# Side-chain replacements in a nanobody against a carboxymuconolactone decarboxylase-like protein

The starting design was a 113-residue nanobody, modelled against a mostly helical site on a carboxymuconolactone decarboxylase-like domain-containing protein from Pseudomonadota.

Target sequence: MSDNSYWDAGYAHMVRMMGPEFAKAMEVNAGSGGFAADVGKMAVEFAFGAVWSRPGLELKHRSAVVIGALIASRQPDELRNHLRFGLNNGLSVEEIQEIIIQTLPYVGFPAVSSALGVAIEVLRERGLDGGMRSAEESGLL

Starting nanobody: EVQLVESGGGVVQPGGSLRLSCVASRIKVRNYVMAWYRQTPGNQRDWLATIVTNGFTVYADSVKGRFTVSRDNAKNTVYLQMNSLRPEDTALYYCRDSFDGYWGQGTLVTVSS

A model of the two together, with the target as the first chain:
Amino acid sequence: MSDNSYWDAGYAHMVRMMGPEFAKAMEVNAGSGGFAADVGKMAVEFAFGAVWSRPGLELKHRSAVVIGALIASRQPDELRNHLRFGLNNGLSVEEIQEIIIQTLPYVGFPAVSSALGVAIEVLRERGLDGGMRSAEESGLL
Amino acid sequence: EVQLVESGGGVVQPGGSLRLSCVASRIKVRNYVMAWYRQTPGNQRDWLATIVTNGFTVYADSVKGRFTVSRDNAKNTVYLQMNSLRPEDTALYYCRDSFDGYWGQGTLVTVSS
């Protein structure tokens, strides 16, 4: 029982942040015995169970760090996921905008423009966009 | 806000096939984890299959090898191809997205001789 504590904590985070459908898919994959199974198990146990479960930083601030890292590494698909998770962890629309702006001096305009496009899609899906337009939609980039 | 509309259910003999469709609005299905569930009377909804954003698919043991989940991003639609149907597959079938988890009305599949 105690030797599965990272799994249990990580799975709970995954359900809360990613939804039960994704958590179920990861559970099935982790038990499959295939190549991706161990990586999936490590994602649950190590990333979510060991790192996200640490008490020393609030979940929304952890999301801000991850969002910044994904903007810098140009990972738009995973950025989309972590913007959703950040909203679920308590980031406001204003905070998401400031997080993206904060990366600009360090990652440059192309990365920020891409990140803004992803963010506007996520906000529209939640009805939070307030009529925003990406640079692409506005013809600026 | 998000609306998922299931269709394609019907009556089929054992061993037959059906393809269910799930049309989404307000979300792009390519950007979300999408799943199929089914429910028999008096029971909880059972998970059947998930398609992840990168196209990876996972199935419950009860349907693995018989059911295939797929999507058509241009039509904003997720499909469930059901082959080798059995009487125990009789149920109301639902799709669900990871975004806000709404349930539609479902589509009824009846497998009987």

Numbering is sequential along each chain, with no antibody scheme applied. The nanobody met the target's E21–N29 helix with CDR2, V33, A35 and framework residues Y37 and W47, while R96 of CDR3 formed a salt bridge with target E21. CDR1 lay across the target's R80, R84, E121 and E125.

All structures and binding effects here were predicted from computer models of the interface, not measured. Each step was compared with the parent, meaning the best design up to that point. Replacements always refer to the nanobody.

## Step 1: N31D+Y59N+D97F

N31D+Y59N+D97F was predicted to weaken binding. N31 had rested against target R80 and made a backbone hydrogen bond to R84, while Y59 and D97 had little or no contact. The variant could not be placed reliably, leaving the cause unclear, and the parent stayed.

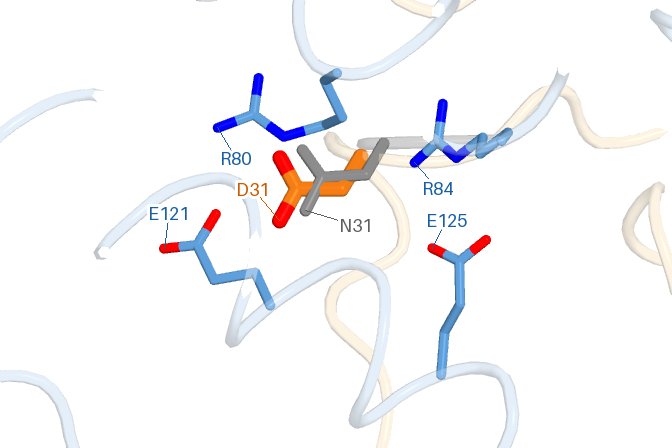
N31D near target R80, R84, E121 and E125, with the old side chain in gray, the new one in orange and target residues in blue. Only one of the repeated predictions is pictured each time, with dashes for its possible hydrogen bonds; the text counts only contacts that most of the models share.

## Step 2: N31R+F99Y

N31R+F99Y came out behind in the prediction and was dropped. Arginine at 31 might have been repelled by target R80 and R84, and tyrosine added a hydroxyl to a ring that had leaned on target R126. With no dependable binding geometry, neither idea could be checked.

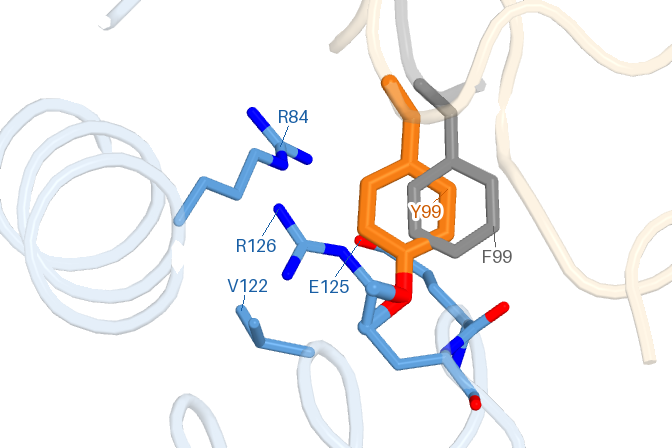
F99Y beside target R84, V122, E125 and R126.

## Step 3: N31H

N31H was predicted to strengthen binding and became the parent. Histidine kept asparagine's contact with target R80 and the backbone hydrogen bond to R84. Since the partners were unchanged, the gain may reflect a flat, polar ring fitting better against arginine.

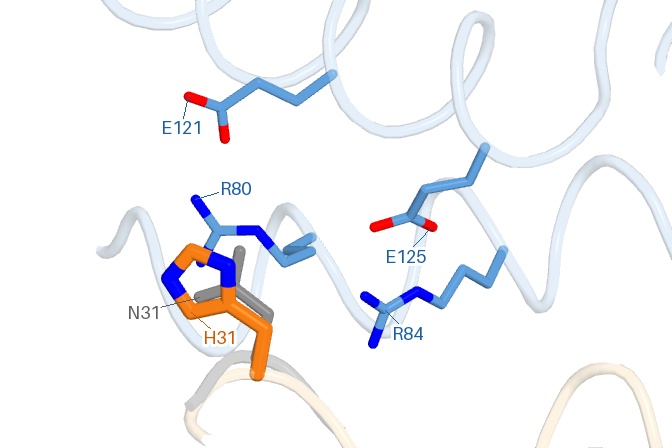
N31H among target R80, R84, E121 and E125.

## Step 4: R26V+R96F

R26V+R96F left predicted binding about the same, so the parent was retained. V26 settled against target E125, which arginine had only brushed. F96 still touched target E21 but could not form the salt bridge. Other contacts came and went, and gains may have offset losses.

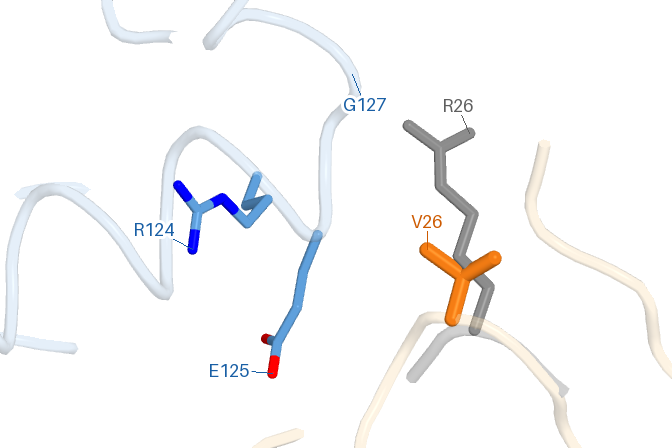
R26V next to target R124, E125 and G127.

## Step 5: Y32H+T53Q

With Y32H+T53Q the nanobody was more likely to bind, by the model, and both replacements were carried forward. H32 preserved tyrosine's hydrogen bond to target E125 and lay against that residue instead of R84. The longer Q53 reached target N81 with a hydrogen bond, where threonine had had no regular partner. Either change could have helped.

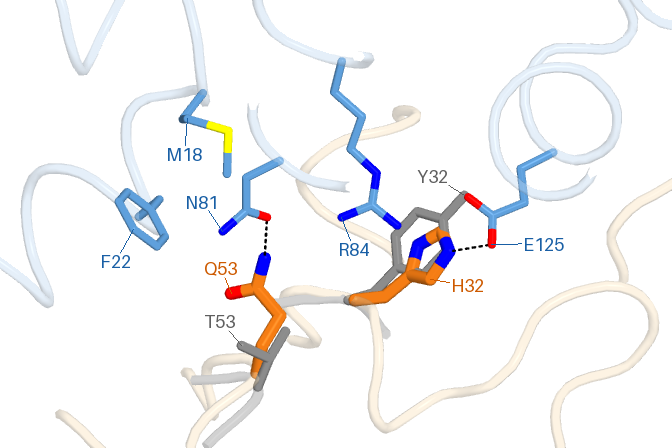
Y32H and T53Q with target M18, F22, N81, R84 and E125.

## Step 6: H31D+Y102K

H31D+Y102K was predicted to destabilize the complex greatly and was discarded. H31 had by now gained a hydrogen bond to target R80, whereas Y102 only grazed E125. Both new charges looked complementary on paper, yet no convincing complex emerged. Losing the histidine ring was one possible cause.

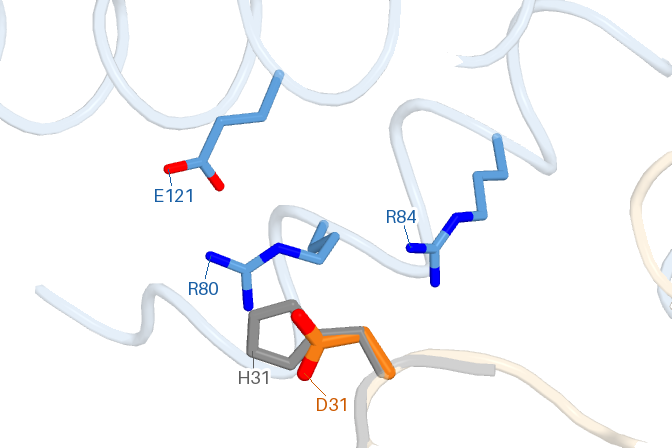
H31D facing target R80, R84 and E121.

## Step 7: S98T+F99L+D100K

S98T+F99L+D100K fell far behind the parent in the prediction. S98 had touched target E21, F99 had nestled against M18, R84 and R126, and D100 had formed a salt bridge with R126. Reshaping this CDR3 segment while reversing a charge may have been too disruptive, though the variant's placement was too uncertain to tell. None was kept.

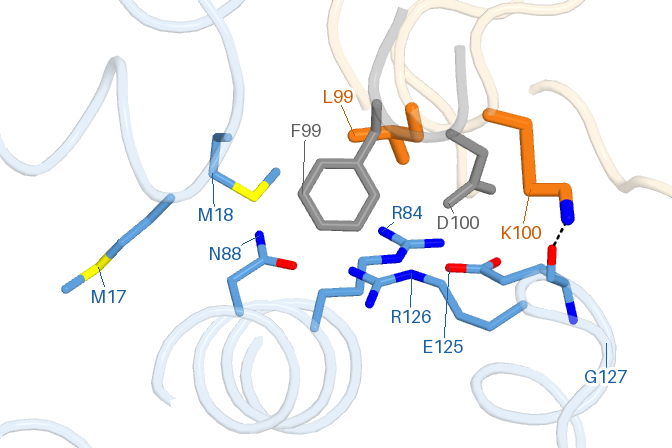
F99L and D100K near target M17, M18, R84, N88, E125, R126 and G127.

## Step 8: T50R+Q53Y

T50R+Q53Y made the nanobody much less likely to bind, by the model, and was set aside. T50 had sat at the edge of target E21, and Q53 had hydrogen-bonded to N81. Two bulkier side chains may have crowded the CDR2 face, but there was no trustworthy arrangement to inspect.

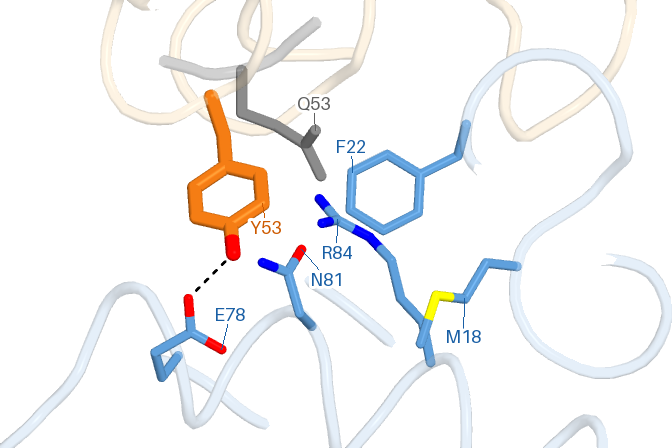
Q53Y with target M18, F22, E78, N81 and R84.

## Step 9: F99I

F99I made no real difference to predicted binding, and the parent kept phenylalanine. Isoleucine held on to target R84 but lost M18 and R126. A smaller hydrophobic side chain apparently sufficed here.

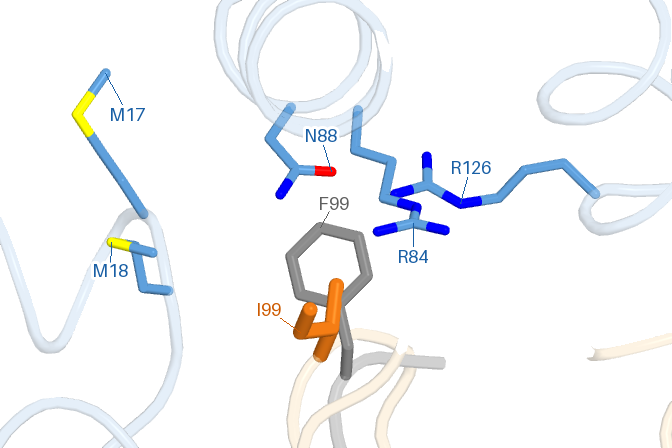
F99I beside target M17, M18, R84, N88 and R126.

## Step 10: H31G+F56Y

H31G+F56Y was predicted to weaken binding and was not adopted. Glycine kept the backbone hydrogen bond to target R84, which needs no side chain, but lost the contacts with R80. Y56 touched only target N29, whereas phenylalanine had also covered A25 and V28. Either loss could have mattered.

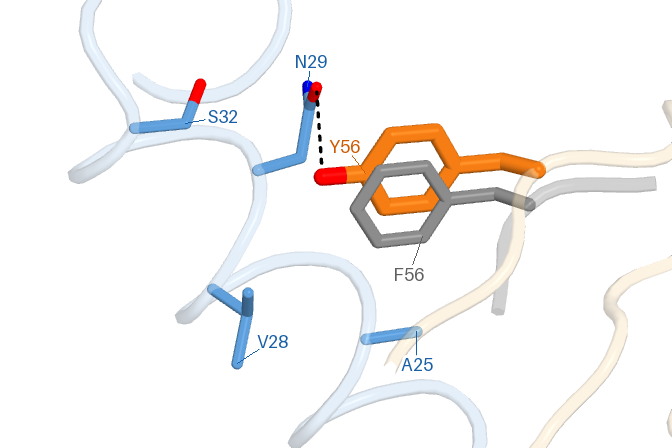
F56Y alongside target A25, V28, N29 and S32.

## Step 11: D100S+Y102H

D100S+Y102H came out ahead in the prediction and became the parent. Serine gave up the salt bridge to target R126 but also removed a negative charge close to E125. H102 lost tyrosine's faint contact with E125. Relief of repulsion was a plausible explanation, although the two replacements were not separated.

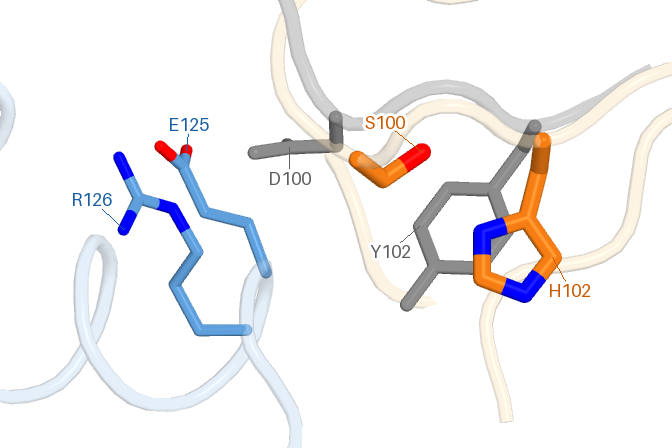
D100S and Y102H near target E125 and R126.

## Step 12: K28S+V52R

K28S+V52R was predicted to weaken binding sharply, so the parent stood. Serine abandoned K28's salt bridge with target E121. R52 kept valine's contact with target F22 and extended to A25, while the nanobody's F56 came away from A25 and V28.

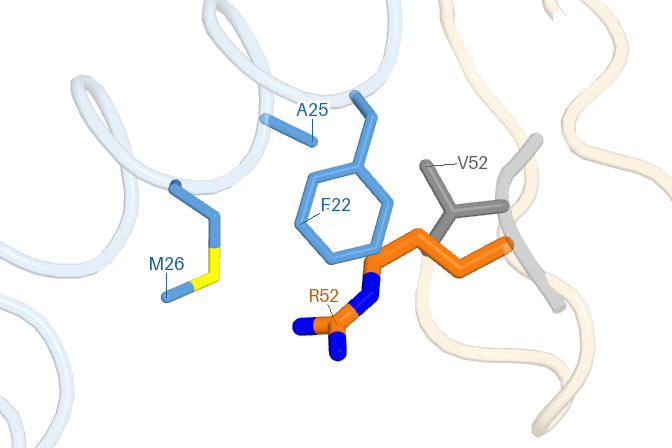
V52R against target F22, A25 and M26.

## Step 13: V52R

V52R alone also landed far behind in the prediction and was rejected. Arginine spread over target F22, A25 and M26, and F56 again lost A25 and V28. The long, charged side chain may have fitted this hydrophobic patch poorly in this parent. A large drop evidently did not require losing K28.

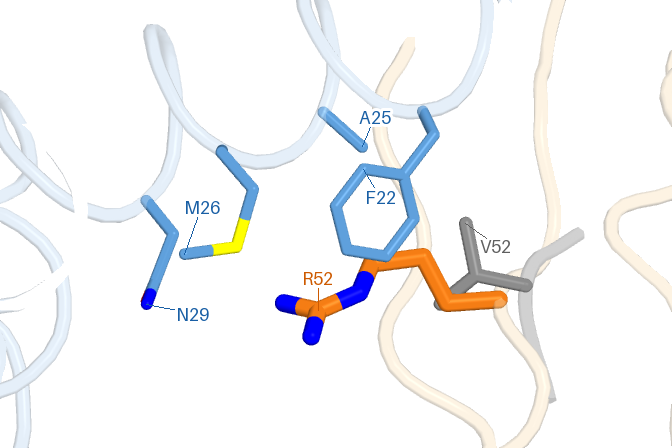
V52R with target F22, A25, M26 and N29.

## Step 14: H32Y

The reversion H32Y was predicted to destabilize the complex severely, and histidine stayed. H32 had lain against target E125 and hydrogen-bonded to it, and with tyrosine the model found no clear way to dock. Tyrosine had been accommodated in the starting design, so the preference for the smaller ring probably depended on the intervening replacements.

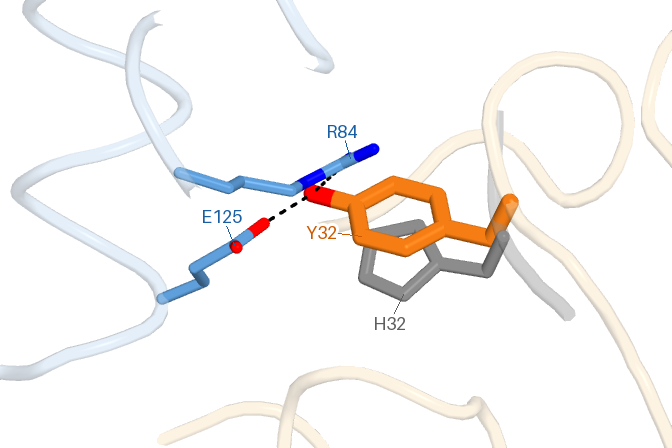
H32Y near target R84 and E125.

## Step 15: V52R+V58S

V52R+V58S was less likely to bind than the parent, by the model, and went no further. R52 touched only target F22. S58 kept valine's contacts with A25 and V28 and added a hydrogen bond to the A25 backbone, while F56 lost A25, V28 and N29. The drop was milder than with V52R alone, perhaps because of that bond.

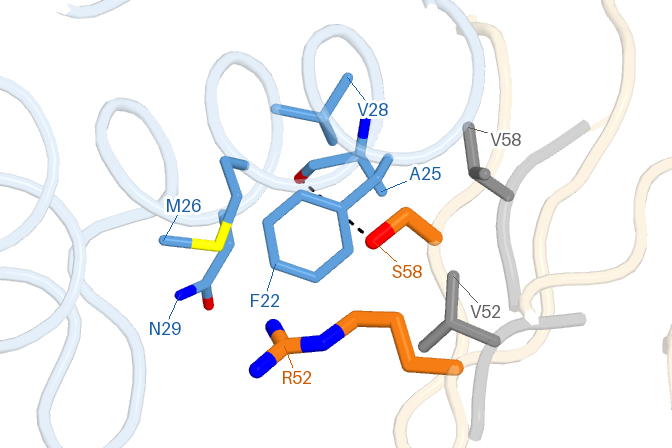
V58S and V52R along target F22, A25, M26, V28 and N29.

## Step 16: M34L+V52R+S100D

M34L+V52R+S100D was predicted to stabilize the complex, and all three were carried forward. R52 touched target F22, while neither L34 nor the restored D100 had a lasting target contact. The nanobody's A35 and Y37 gained contact with E21, and W47 with K24, as F56 let go of the helix.

The same shifts had occurred in step 15, so the contacts did not explain the gain. L34 or D100 may have altered how the loops were supported, allowing arginine to fit.

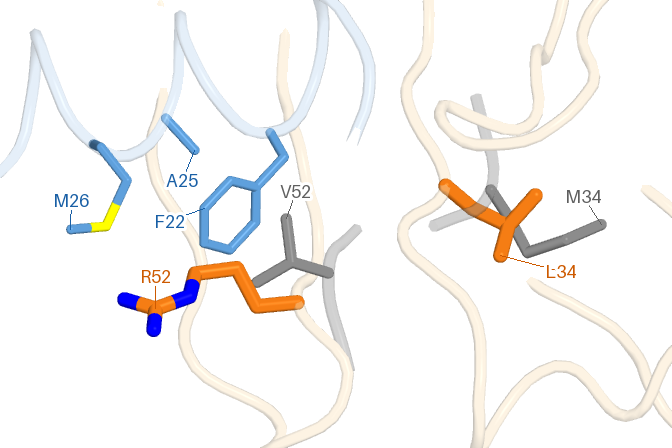
V52R and M34L with target F22, A25 and M26.

## Step 17: I27V+R52G+S98G

I27V+R52G+S98G came out far behind in the prediction and was not kept. V27 still touched target E125, but G52 lost F22. In this parent, S98 had hydrogen-bonded to the target backbone at M18, G19, E21 and F22, and to the E21 side chain, whereas glycine only skimmed that region. The two glycines probably cost both contacts and loop rigidity.

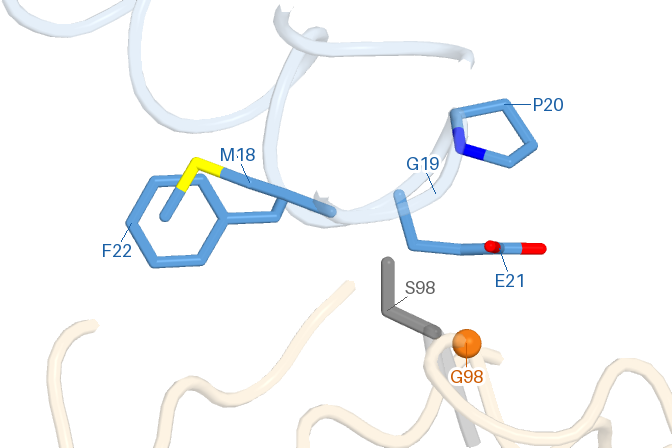
S98G beside target M18, G19, P20, E21 and F22.

## The final design and what the target favors

The best design came from step 16 and differed from the start by N31H+Y32H+M34L+V52R+T53Q+Y102H. It was far more likely to bind than the start, by the model, although its interface was predicted with only moderate confidence.

Final nanobody: EVQLVESGGGVVQPGGSLRLSCVASRIKVRHHVLAWYRQTPGNQRDWLATIRQNGFTVYADSVKGRFTVSRDNAKNTVYLQMNSLRPEDTALYYCRDSFDGHWGQGTLVTVSS

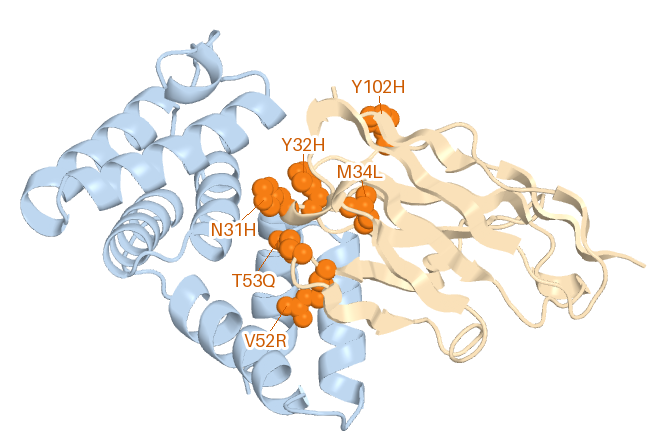
The final complex, with the target in pale blue, the nanobody in pale orange and side chains that differ from the start as orange spheres.

The predictions favored compact polar rings in CDR1, with H31 against target R80 and R84, and H32 hydrogen-bonded to R84 and E125. These preferences had the clearest support, because each was tested alone. Nearby, Q53 offered an amide long enough to reach target N81.

Around target E21, the favored design supplied polar partners: Y37, R96 and the small hydroxyl side chain of S98, though the R96 salt bridge appeared negotiable. Hydrophobic side chains covered the rest, with V33 on target F22, W47 on K24 and V28, and V58 on A25 and V28. Position 99 accepted phenylalanine or isoleucine against R84.

The predictions argued against returning to tyrosine at 32 and against arginine at 52 without its accompanying replacements. Combinations that placed a charge at 31, enlarged 50 and 53, or put glycine at 31, 52 or 98 were also disfavored, although no single replacement could be blamed in those cases.